# Editing a nanobody against a Lactococcus nucleotidyltransferase domain protein

The surface this nanobody covers combines hydrophobic side chains on several helices, a pair of aspartates on strands, and a loop containing valine and proline. It belongs to a nucleotidyltransferase domain-containing protein from Lactococcus.

Target sequence: MILTIEEITKKVAPIAKKYNLKEVYLFGSYARGEAREDSDIDLLYVKFDNSMSLTTKYMLLDELEDSLGKKVDLVSLQAFVMNKKVPGTDEILENIEQEREEIYAA

Starting nanobody: QVQLQESGGGLVQAGGSLRLSCAASGNIEHISYMGWYRQAPGKEREFVAGILRGVTMYADSVKGRFTISRDNAKNTVYLQMNSLKPEDTAVYYCAALDSMTEEYYWGQGTQVTVSS

All structures and outcomes here are model predictions, so experiments might show different effects on binding. Residues are numbered sequentially along each chain, not by an antibody scheme. Target residues are always labelled as such, and all others belong to the binder. Each trial edits the parent, meaning the best design so far.

## Trial 1: L52R and R53F

Together, L52R and R53F in CDR2 are predicted to diminish binding sharply. L52 packs against target F27, F80 and I96, whereas arginine loses target F80 and brings a charge to this oily patch. F53 still touches target D42 and D73 but cannot make the salt bridges of R53. Either change could be responsible.

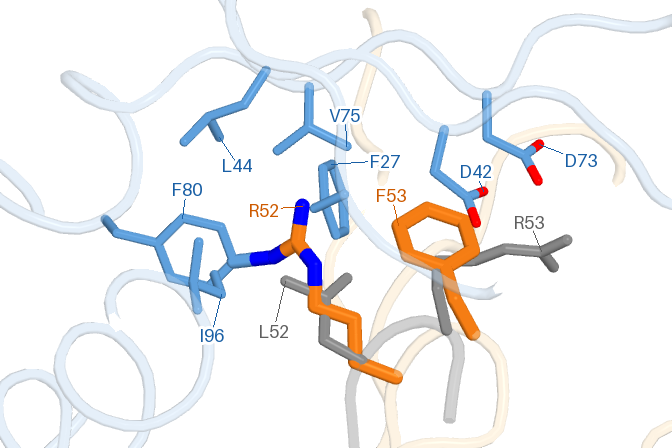
L52R and R53F near target F27, D42, D73 and F80, with old side chains gray, new ones orange and target residues blue. Only one of the repeated predictions is pictured each time, with dashes for its possible hydrogen bonds; the discussion ignores those that don't recur across predictions.

## Trial 2: L97D

L97D in CDR3 scores level with the parent. Leucine rests on target A79 and F80, while aspartate instead forms a salt bridge with target K84. Nearby, E102 loses its bonds to target K47 and S76. The gain and losses may cancel, and the edit is not kept.

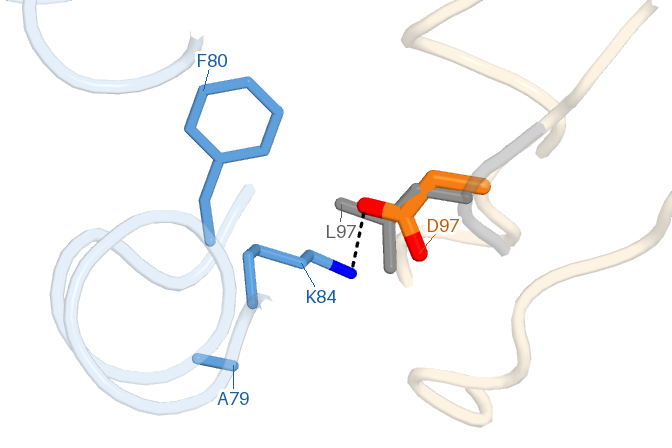
L97D with target A79, F80 and K84.

## Trial 3: M57K and S99Y

The design with M57K in CDR2 and S99Y in CDR3 ranks lower than the parent. Lysine keeps methionine's contacts with target E91 and I92 but forms no salt bridge. Tyrosine trades serine's hydrogen bond to the backbone of target L74 for one to target D73, and packs more widely. A charge beside target I92 or the lost backbone bond could explain the drop.

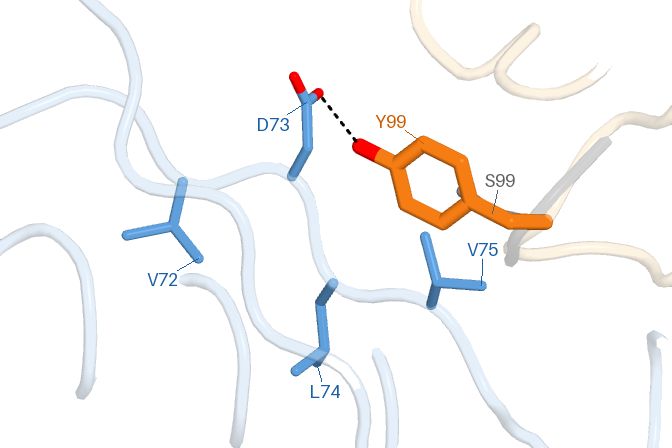
S99Y beside target D73, L74 and V75.

## Trial 4: L52T and L97Q

Combining L52T with L97Q is expected to hurt. Threonine reaches only target F27, giving up target F80 and I96. Glutamine stays on target F80 and hydrogen-bonds to the backbone of target A79. Since position 97 tolerates aspartate, the smaller, more polar residue at 52 is the likelier cause, though it is not tested alone.

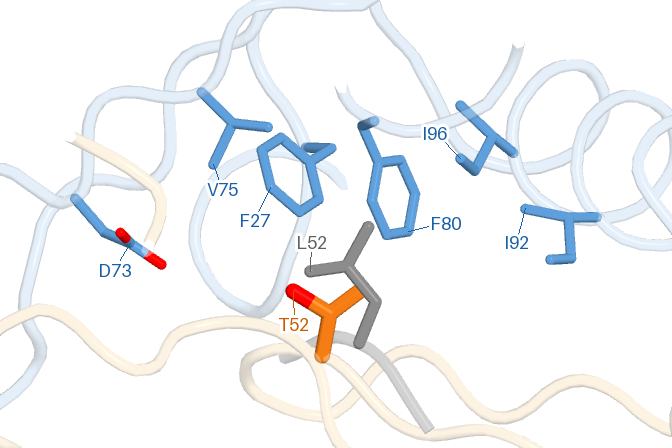
L52T among target F27, F80 and I96.

## Trial 5: Y104I

Y104I in CDR3 leaves predicted binding essentially unchanged. Tyrosine touches target N83 and V86, and isoleucine retains only the valine. An aromatic ring seems dispensable here, but the parent stays.

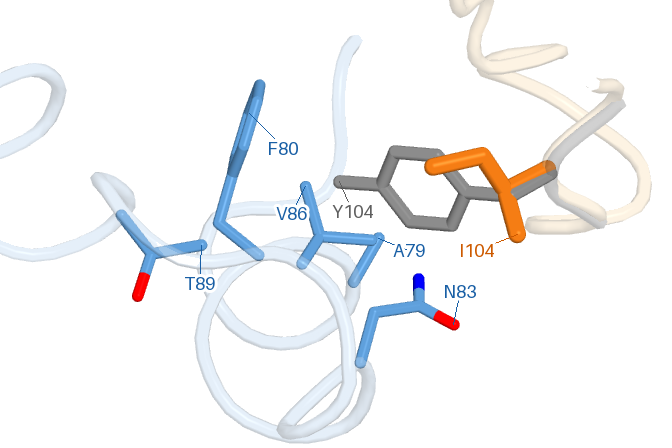
Y104I near target N83 and V86.

## Trial 6: S32E, L52E, R53Y and S99M

With S32E, L52E, R53Y and S99M, the design scores far below the parent. It has no reliable modelled placement, so its new contacts are unknown. The edits remove L52's hydrophobic side chain, R53's salt bridges and S99's hydroxyl. Two added negative charges near target D42 and D73 may also be repelled.

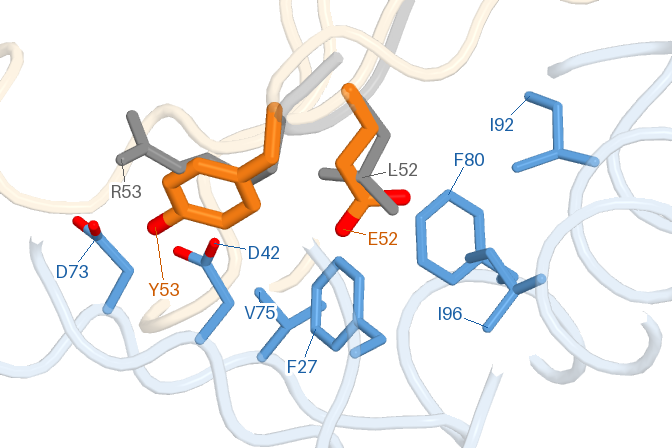
L52E and R53Y, laid onto the parent's pose, near target F27, D42, D73 and F80.

## Trial 7: Y33S

Y33S in CDR1 is predicted to diminish binding. The tyrosine ring lies against target F80 and I92, while serine only grazes target F80. This single edit suggests that the hydrophobic patch needs a large side chain to cover it.

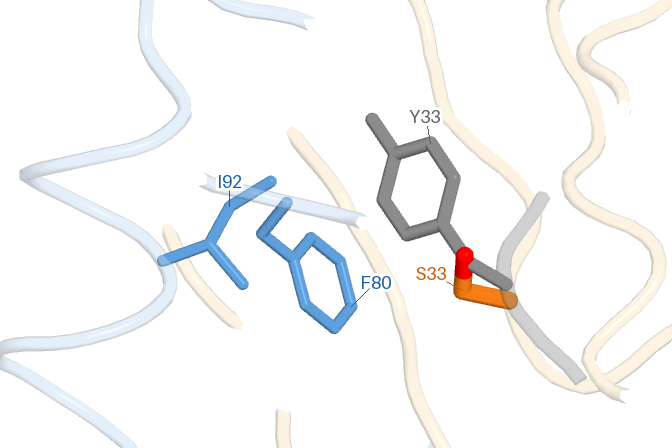
Y33S with target F80 and I92.

## Trial 8: V55I and Y104F

V55I and Y104F make a design that is superior by the score, and it becomes the parent. In CDR2, isoleucine keeps valine's contacts with target N95 and I96 and extends to target E99. F104 adds target F80 to the contacts tyrosine makes. Both edits plausibly improve nonpolar packing, and this trial cannot separate them.

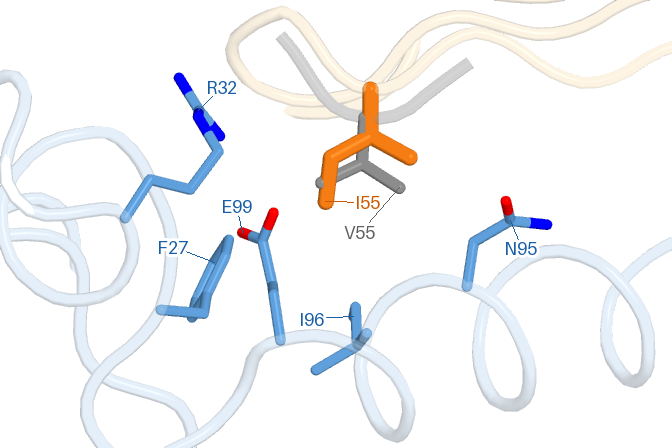
V55I beside target N95, I96 and E99.

## Trial 9: R53P

R53P is predicted to boost binding and is carried forward. In this parent, arginine forms salt bridges with target D40, D42 and D73. Proline gives them all up and simply rests on target F27 and D42, while I55 gains contact with target F27.

The contacts alone do not explain the gain. Proline may stiffen CDR2 in a useful shape, and salt bridges can be worth little once the cost of stripping water from their charges is paid.

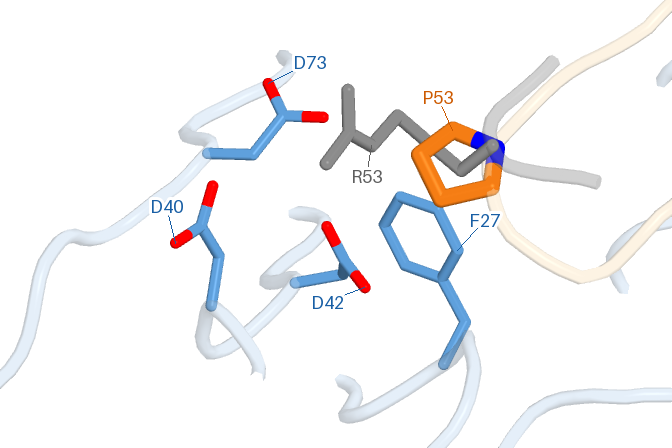
R53P with target F27, D40, D42 and D73.

## Trial 10: G54R and T56R

Adding G54R and T56R in CDR2 neither helps nor hurts by the score. Where glycine makes almost no contact, R54 lies along target G28, S29 and R32 and forms a salt bridge with target E34. R56, like threonine, only brushes target N95, and I55 loses its contact there. The new pairing may be too exposed to matter, and neither edit is kept.

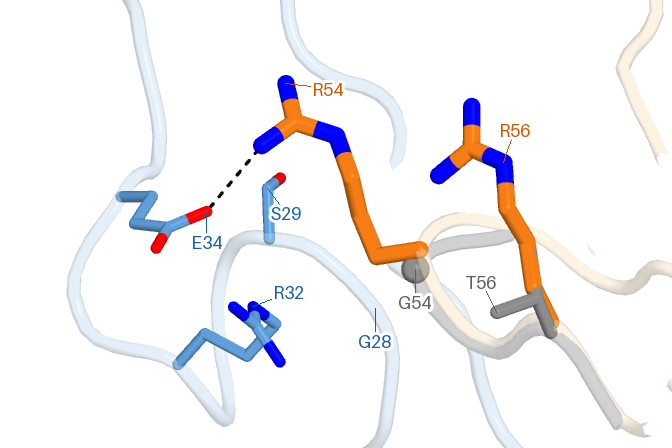
G54R and T56R near target G28, S29, R32 and E34.

## Trial 11: Y33F and I55L

The pair Y33F and I55L is inferior by the score. F33 keeps tyrosine's contacts with target F80 and I92. Leucine holds target I96 and E99 but loses target F27 and N95. Isoleucine's branching may fit this spot better, although the missing hydroxyl at 33 could also matter.

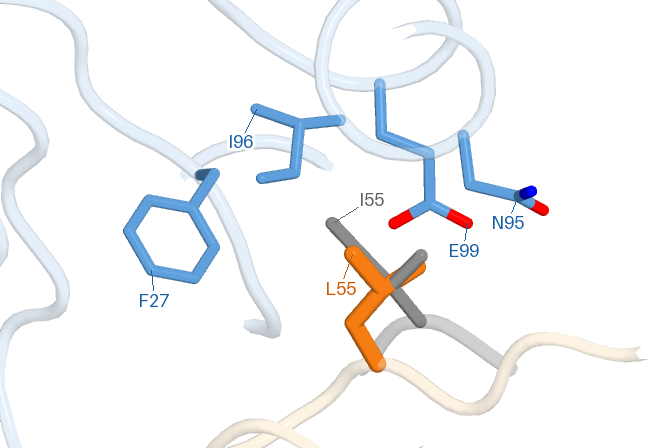
I55L among target F27, N95, I96 and E99.

## Trial 12: S32P, T56Q, L97Y and E102P

S32P, T56Q, L97Y and E102P together are expected to hurt considerably. P32 gains packing on target V75, and Q56 remains peripheral. Y97 hydrogen-bonds to the backbone of target F80 but leaves target A79. P102 forfeits glutamate's salt bridges with target K47 and K57 and its hydrogen bond to target S76. That loss, or backbone strain from the new prolines, may account for the fall.

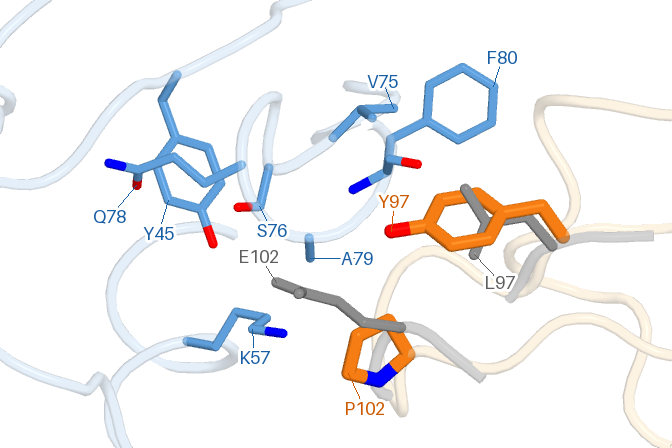
E102P and L97Y near target K57, S76, A79 and F80.

## Trial 13: F104Y

Restoring tyrosine with F104Y ranks about even with the parent, which is retained. The ring loses target F80 but keeps target N83 and V86. This indifference suggests that V55I supplied most of the gain in trial 8.

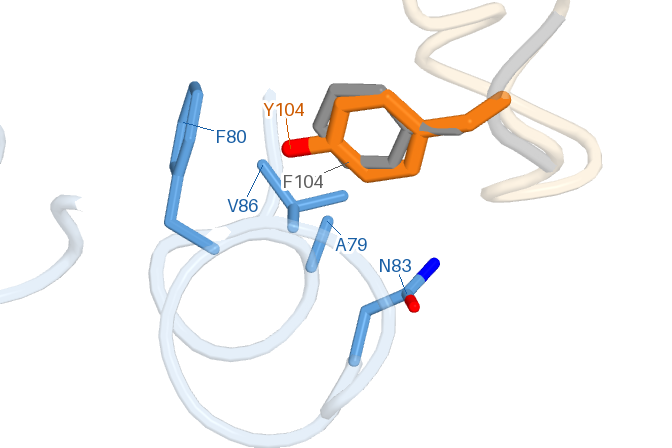
F104Y with target F80, N83 and V86.

## Trial 14: S32I, T56L, L97F and F104Y

The combination of S32I, T56L, L97F and F104Y scores above the parent and replaces it. I32 in CDR1 packs against target D73 and V75, which serine only skims. F97 puts an aromatic ring where leucine meets target A79 and F80, and L56 remains at the margin. Y104 hydrogen-bonds to the backbone of target F80 and packs there and on target K85 and V86.

E102 loses its bonds to target K47 and S76 but keeps its salt bridge with target K57. Fuller hydrophobic packing is a plausible reason for the gain, but no single edit can be credited.

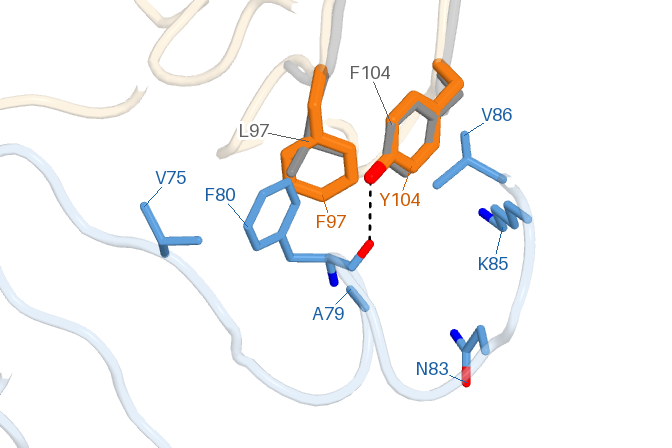
F104Y and L97F beside target A79, F80, K85 and V86.

## Trial 15: Y33H, L56G, Y58R and E102D

A design carrying Y33H, L56G, Y58R and E102D ranks much lower. H33 still meets target F80, with a smaller, more polar ring. G56 and R58 hardly engage the target, much like the residues they replace. D102 keeps the salt bridge with target K57 but loses packing on it and a backbone hydrogen bond to target K85. These modest changes do not clearly explain so large a drop.

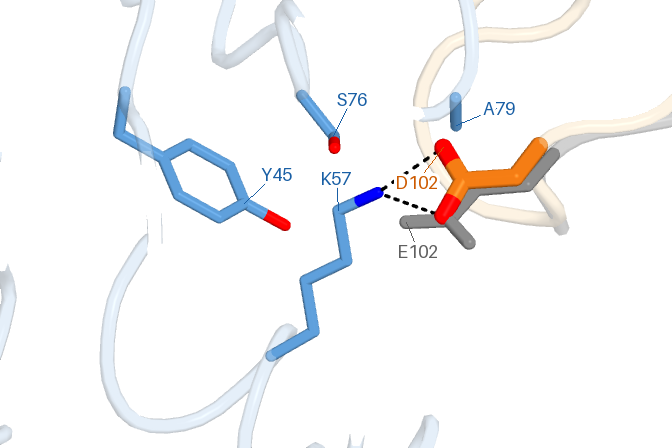
E102D near target K57, S76 and A79.

## Trial 16: M57Q and Y104R

M57Q with Y104R is predicted to diminish binding greatly. Glutamine still touches target I92 and replaces methionine's packing on target N95 with a hydrogen bond. Arginine hydrogen-bonds to target N83 but abandons target F80 and K85, while L52 slips off target F27 and F80. The new polar bonds apparently do not repay the lost packing.

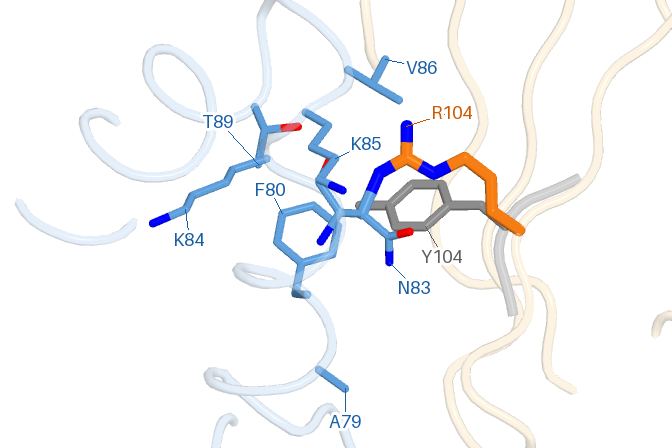
Y104R with target F80, N83, K85 and V86.

## The resulting design

The best design comes from trial 14. It ranks far higher than the start and has a confidently predicted interface. It carries S32I, R53P, V55I, T56L and L97F, with position 104 back at tyrosine.

Final nanobody: QVQLQESGGGLVQAGGSLRLSCAASGNIEHIIYMGWYRQAPGKEREFVAGILPGILMYADSVKGRFTISRDNAKNTVYLQMNSLKPEDTAVYYCAAFDSMTEEYYWGQGTQVTVSS

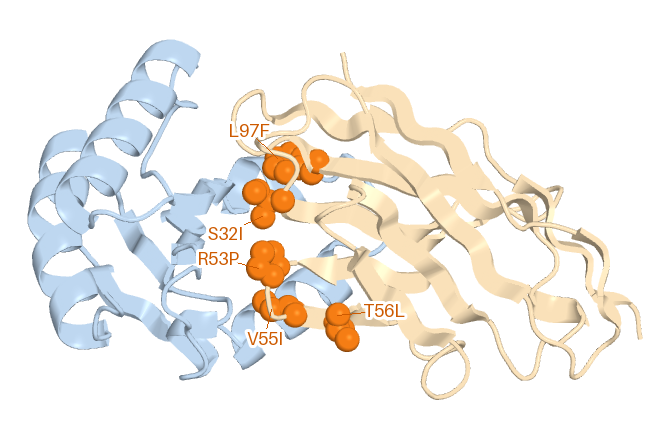
The final complex, with the target pale blue, the binder pale orange and side chains that differ from the start as orange spheres.

## What this target wants

The predictions favor hydrophobic coverage of target F27, F80, I92 and I96. That means a large ring at binder position 33, preferably tyrosine, with leucine at 52, isoleucine at 55 and methionine at 57. Proline at 53 is preferred to arginine despite the nearby target aspartates. I32 and F97 belong to the best combination, though neither is tested alone and position 97 also tolerates aspartate.

In CDR3, the favored designs keep S99 bonded to the backbone of target L74, M100 against target Y58 and L61, and E102 paired with target K57. Position 104 accepts tyrosine, phenylalanine or isoleucine against target V86, which the unedited framework residue Y37 also covers. Position 56 makes little direct contact.

The predictions argue against shrinking Y33 and, less directly because the edits are combined, against polar or charged residues at 52 and 57, arginine at 104, and replacing S99 or E102. Extra salt bridges bring no clear predicted gain on this surface, where close nonpolar fit appears to matter more.